# Redesigning a minibinder for an NTF2 family protein

The target is a bacterial protein of the nuclear transport factor 2 (NTF2) family. Its site combines a long loop, rich in aromatic and charged residues, with neighbouring strands and the end of a helix.

Target sequence: MGGHLGRLSAQDRRAPDGRLVTSAGEGEDEREIRDLSHRYAVALDRGDADAWAALFADDIAFASGDTVRGRDDVLTIPGDQLARYERTLHAVTTQVIARDGDRATGTVYCIAHHLYRDTHQHGRFPFDLTHAFLIRYEDEYARIGDRWLFTRREVITEARYVHQVIPGPPVSA

Starting binder, 68 residues: GASSEEILRVFQENPLDKEAQRSVLSPEDREDFDAFFAFVQKRINKGISNDEAGALLLYFAQQVVAQR

The binder meets the site mainly through helices 3 and 4 and the loop between them. All structures and effects described here come from computational prediction, so real binding may differ. Each round makes one swap in the best design so far.

## Round 1: N50S

Q: How does the N50S variant fare compared with the starting design?

A: It is predicted to fare about equally. Neither asparagine nor serine at this helix 4 position keeps contact with the target, so the interface has little to gain or lose. Asn50 stays.

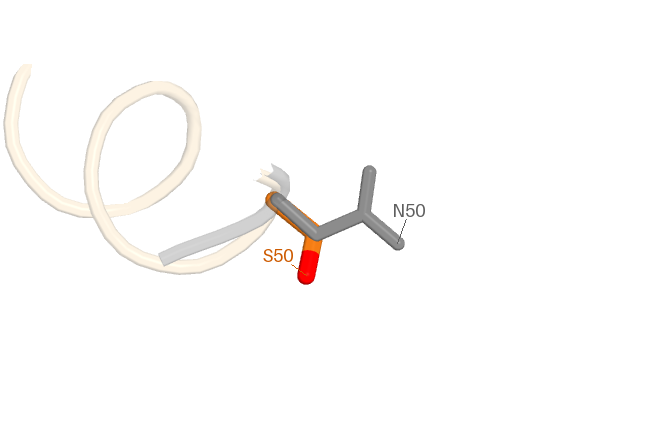
The N50S swap, with the old side chain gray and the new one orange; target residues, blue in other close-ups, are too distant to appear. Only one of the repeated predictions is pictured each time, with dashes for its possible hydrogen bonds; the discussion ignores those that don't recur across predictions.

## Round 2: A55S

Q: What's the verdict on A55S?

A: Neutral, with predicted binding essentially unchanged. Ala55 in helix 4 only grazes the target's His131, Arg160 and Val162. Serine adds a hydroxyl and hydrogen-bonds to Arg160, but that bond may merely replace one with water. Ala55 stays.

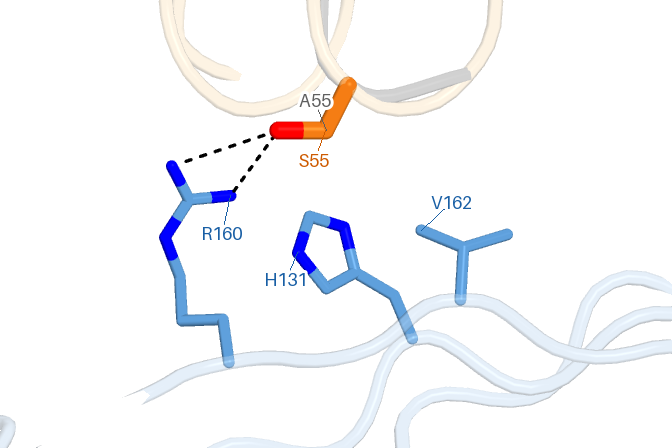
A55S beside target His131, Arg160 and Val162.

## Round 3: K46R

Q: Does K46R improve binding over the best design so far?

A: No, modelled binding is on a par. Lysine and arginine, both positive, only brush target Ala83 and Arg84 from helix 3. The binder's Arg43 gains a hydrogen bond to the backbone of target Arg117, without evident benefit. Lys46 stays.

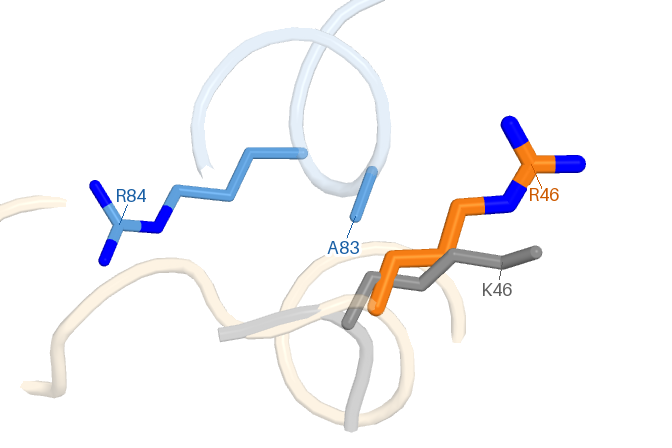
K46R beside target Ala83 and Arg84.

## Round 4: D32W

Q: How does the D32W variant fare against the target?

A: About equally, by prediction. Asp32 in helix 3 forms a salt bridge with target Arg124 and rests against Phe125, whereas tryptophan finds no lasting partner. The binder's Asp29 also loses its bridge to Arg124, and its Val64 and Gln67 leave Phe125.

Gains elsewhere may compensate: binder Ile48 meets target Arg84, and binder Tyr59 hydrogen-bonds to the backbone of target Gln164. Asp32 stays.

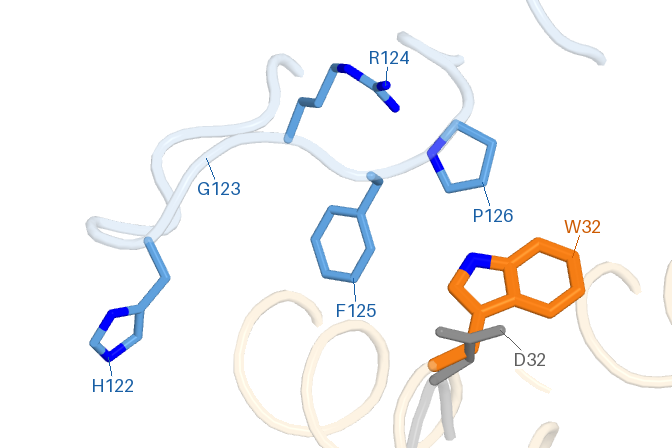
D32W with the target loop from His122 to Pro126.

## Round 5: D29A

Q: What's the verdict on D29A?

A: Neutral, with computed binding much the same. Alanine removes the negative charge that pairs this helix 3 position with target Arg124. That salt bridge seems dispensable, perhaps because the binder's Asp32 pairs with the same arginine. Asp29 stays.

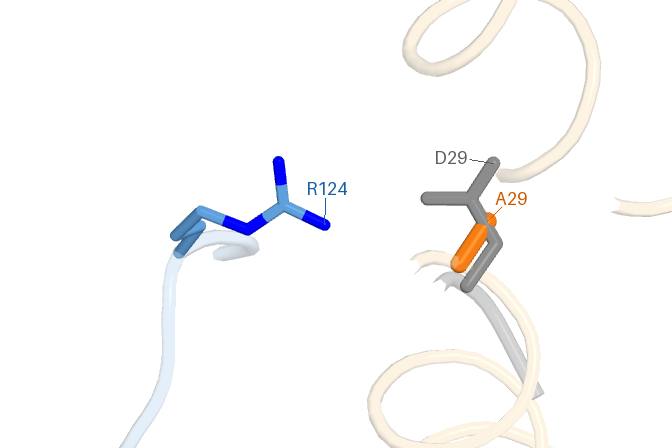
D29A beside target Arg124.

## Round 6: E52D

Q: Does E52D improve binding?

A: No, predicted binding is level. Glu52 in helix 4 hydrogen-bonds to target Tyr85 and lies against it and His131. The shorter aspartate keeps His131 but trades Tyr85 for a salt bridge with target Arg160, apparently an even exchange. Glu52 stays.

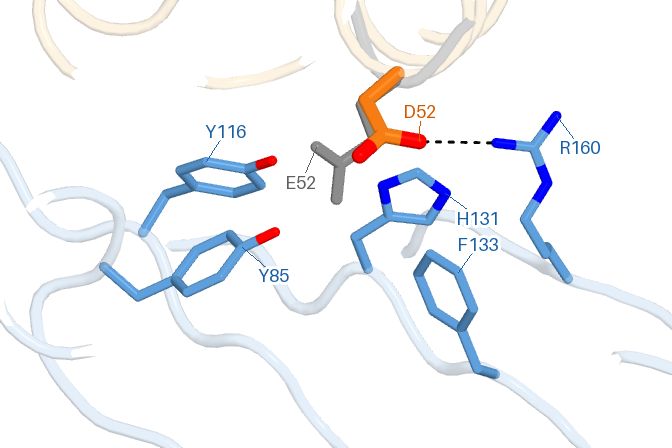
E52D among target Tyr85, Tyr116, His131, Phe133 and Arg160.

## Round 7: K42R

Q: How does K42R fare compared with the best design so far?

A: It is predicted to fare better. Lys42 in helix 3 has no stable contact with the target, while arginine settles against His120 in the target's long loop. The charge is unchanged, so the gain plausibly comes from arginine's longer reach and flat guanidinium group, which suits packing against a ring. K42R is carried forward.

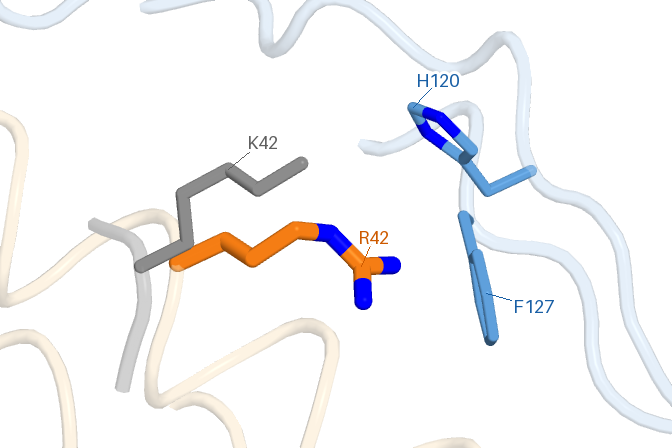
K42R beside target His120 and Phe127.

## Round 8: I48Y

Q: What's the verdict on I48Y?

A: Unfavourable, with far weaker binding predicted. Ile48, in the loop between the binder's interface helices, nestles against target Tyr85. With tyrosine there, the binder cannot be placed reliably, so no new contacts can be read. The larger ring may overcrowd a spot suited to a compact hydrophobic group. Ile48 stays.

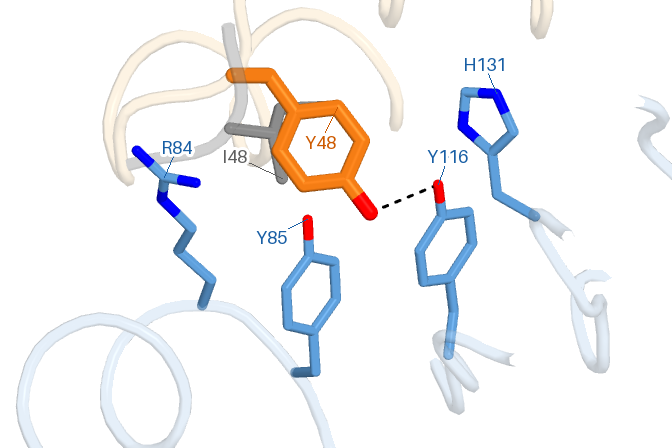
I48Y with target Arg84, Tyr85, Tyr116 and His131.

## Round 9: F60I

Q: Does the F60I version have improved binding?

A: Yes, modelled binding improves. Both side chains touch target Phe125 from helix 4, but the surroundings shift. Binder Phe36 now reaches Phe125, while binder Gln63 and Gln67 let go of it. The binder's Asp32 and Ile48 also pick up target Gly123 and Arg84, respectively. The smaller isoleucine may let Phe125 settle among more hydrophobic partners. F60I joins K42R.

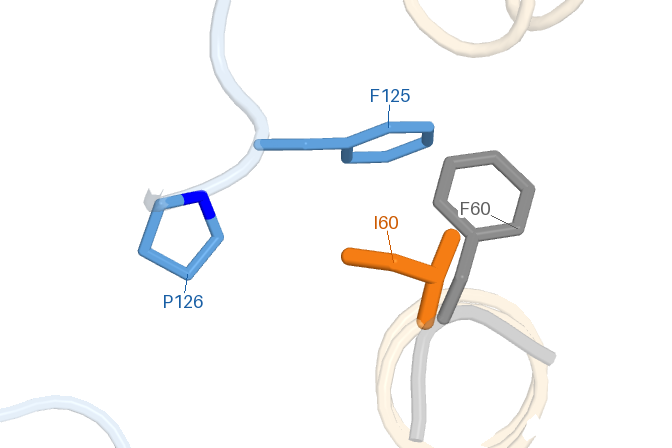
F60I beside target Phe125 and Pro126.

## Round 10: P27E

Q: How does the P27E variant fare?

A: It is expected to fare about equally. A flexible, charged residue replaces rigid proline in helix 3, but neither holds a contact with the target, which probably explains the indifference. Pro27 stays.

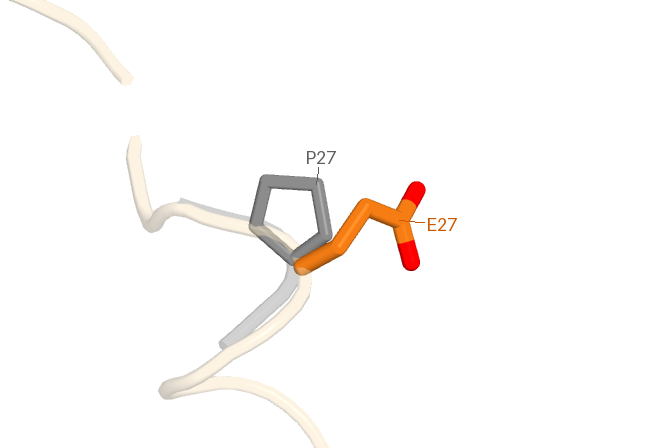
P27E, with no target residue near enough to draw.

## Round 11: E28Q

Q: What's the verdict on E28Q?

A: Neutral, with no clear change in predicted binding. Glutamine keeps glutamate's size but drops its charge. Neither engages the target consistently in this round, so charge at this helix 3 position seems unimportant. Glu28 stays.

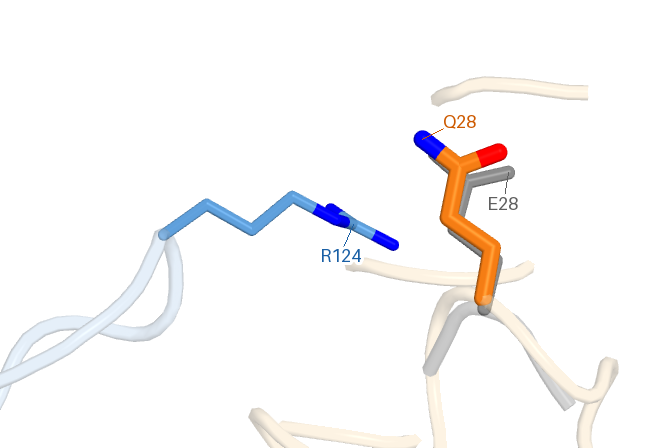
E28Q with target Arg124.

## Round 12: R43Q

Q: Does R43Q improve binding over the best design so far?

A: Yes, computed binding improves. Like arginine, glutamine leans on target Tyr116 from helix 3, and it adds a hydrogen bond to the backbone of target Arg117. Binder Arg42 now bonds to the backbone of target Asp118, and binder Phe39 shifts from Asp118 to Thr119. Farther off, binder Asp32 gains packing with target Arg124, while binder Ile48 leaves target Arg84.

A shorter, neutral side chain may seat the helix better along the target loop. The Arg117 bond alone is an unlikely explanation, since a similar bond brings no gain in round 3. R43Q is kept.

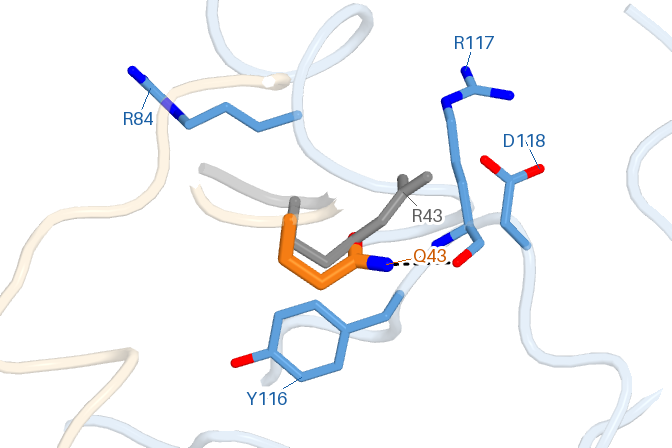
R43Q among target Arg84, Tyr116, Arg117 and Asp118.

## Round 13: R42K

Q: How does R42K fare compared with the best design so far?

A: It is predicted to fare worse. Arginine's hydrogen bond to the backbone of target Asp118 dwindles to a glancing touch with lysine. Binder Gln43 and Lys46 lose contacts with target Arg117, and binder Phe39 slips from Thr119 back to Asp118. Binder Glu52 gains target Phe133, evidently too little to compensate. As in round 7, arginine's shape seems to offer something that charge alone does not. Arg42 stays.

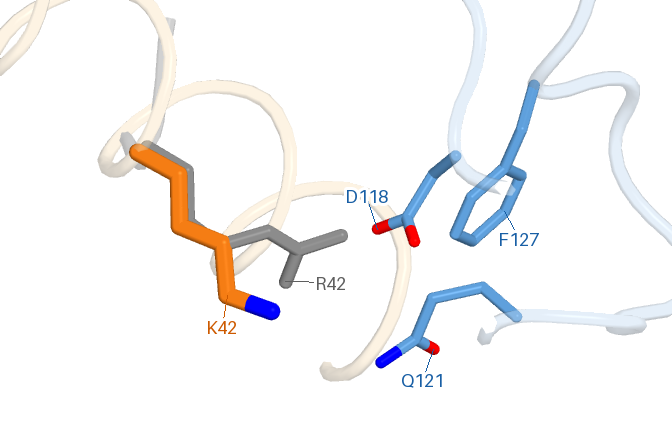
R42K with target Asp118, Gln121 and Phe127.

## Round 14: E52D

Q: What's the verdict on E52D, now that K42R, F60I and R43Q are present?

A: Neutral again, with modelled binding about the same. Glu52 by now touches and hydrogen-bonds to target Tyr85, Tyr116 and His131. Aspartate keeps only the His131 packing and again bridges to target Arg160.

Binder Arg42 and Gln43 lose their bonds to the target backbone, but Arg42 regains target His120, and binder Phe39 trades target Thr119 for Asp118 and Leu129. The two arrangements appear comparable. Glu52 stays.

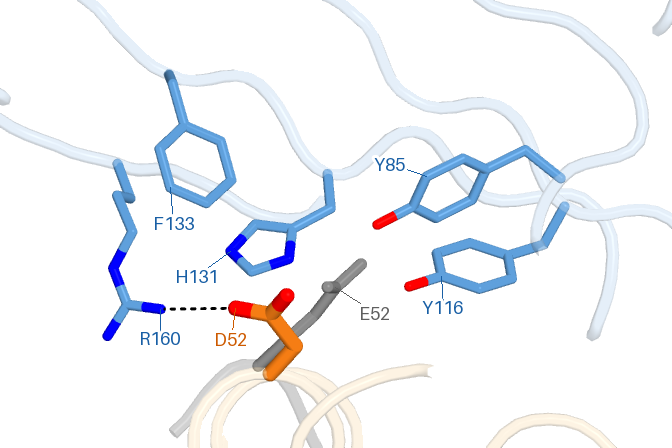
E52D with target Tyr85, Tyr116, His131, Phe133 and Arg160.

## Round 15: F36M

Q: Does the F36M version have improved binding?

A: No, predicted binding declines sharply. Phe36 in helix 3 spans target Phe125, Phe127 and Leu129, while methionine keeps only Phe127. Binder Arg42 also loses its bond to target Asp118, among other shifts, although binder Gln63 regains Phe125. Methionine is hydrophobic too, but its slim, flexible chain probably cannot cover this patch as a broad ring does. Phe36 stays.

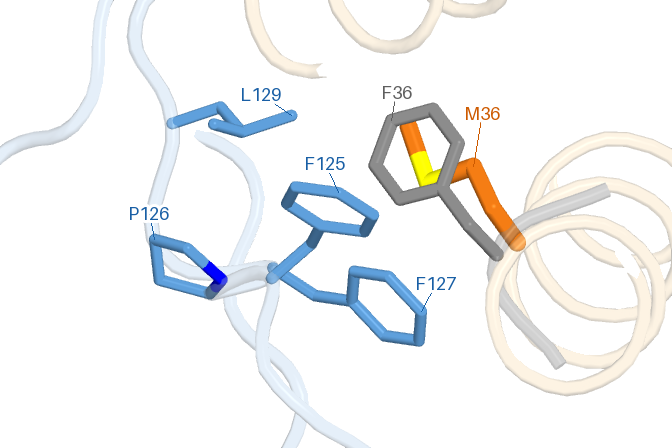
F36M among target Phe125, Pro126, Phe127 and Leu129.

## The resulting design

The best design overall comes from round 12 and carries K42R, R43Q and F60I. It is predicted to bind far better than the start, with a confidently modelled interface.

Final sequence: GASSEEILRVFQENPLDKEAQRSVLSPEDREDFDAFFAFVQRQINKGISNDEAGALLLYIAQQVVAQR

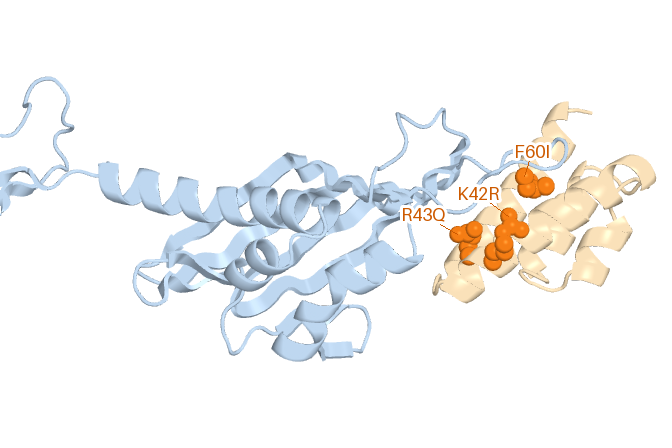
The whole final complex, with the target pale blue, the binder pale orange and the side chains changed by K42R, R43Q and F60I as orange spheres.

## What this target wants from a binder

The predictions favour a well-fitted hydrophobic centre. An aromatic ring at binder position 36 covers target Phe125, Phe127 and Leu129, while compact isoleucines at 60 and 48 meet target Phe125 and Tyr85. Binder Phe39, Leu56 and Tyr59 extend this surface, though no swap tests them.

Along the target loop from Tyr116 to His120, they favour arginine over lysine at binder position 42 and glutamine over arginine at 43. Either acidic residue serves at 52.

Swaps tried at binder positions 27, 28, 46, 50 and 55 make little predicted difference, as does losing salt bridges to target Arg124. The changes to avoid are a bulky ring at 48, loss of the ring at 36 and, less severely, lysine at 42.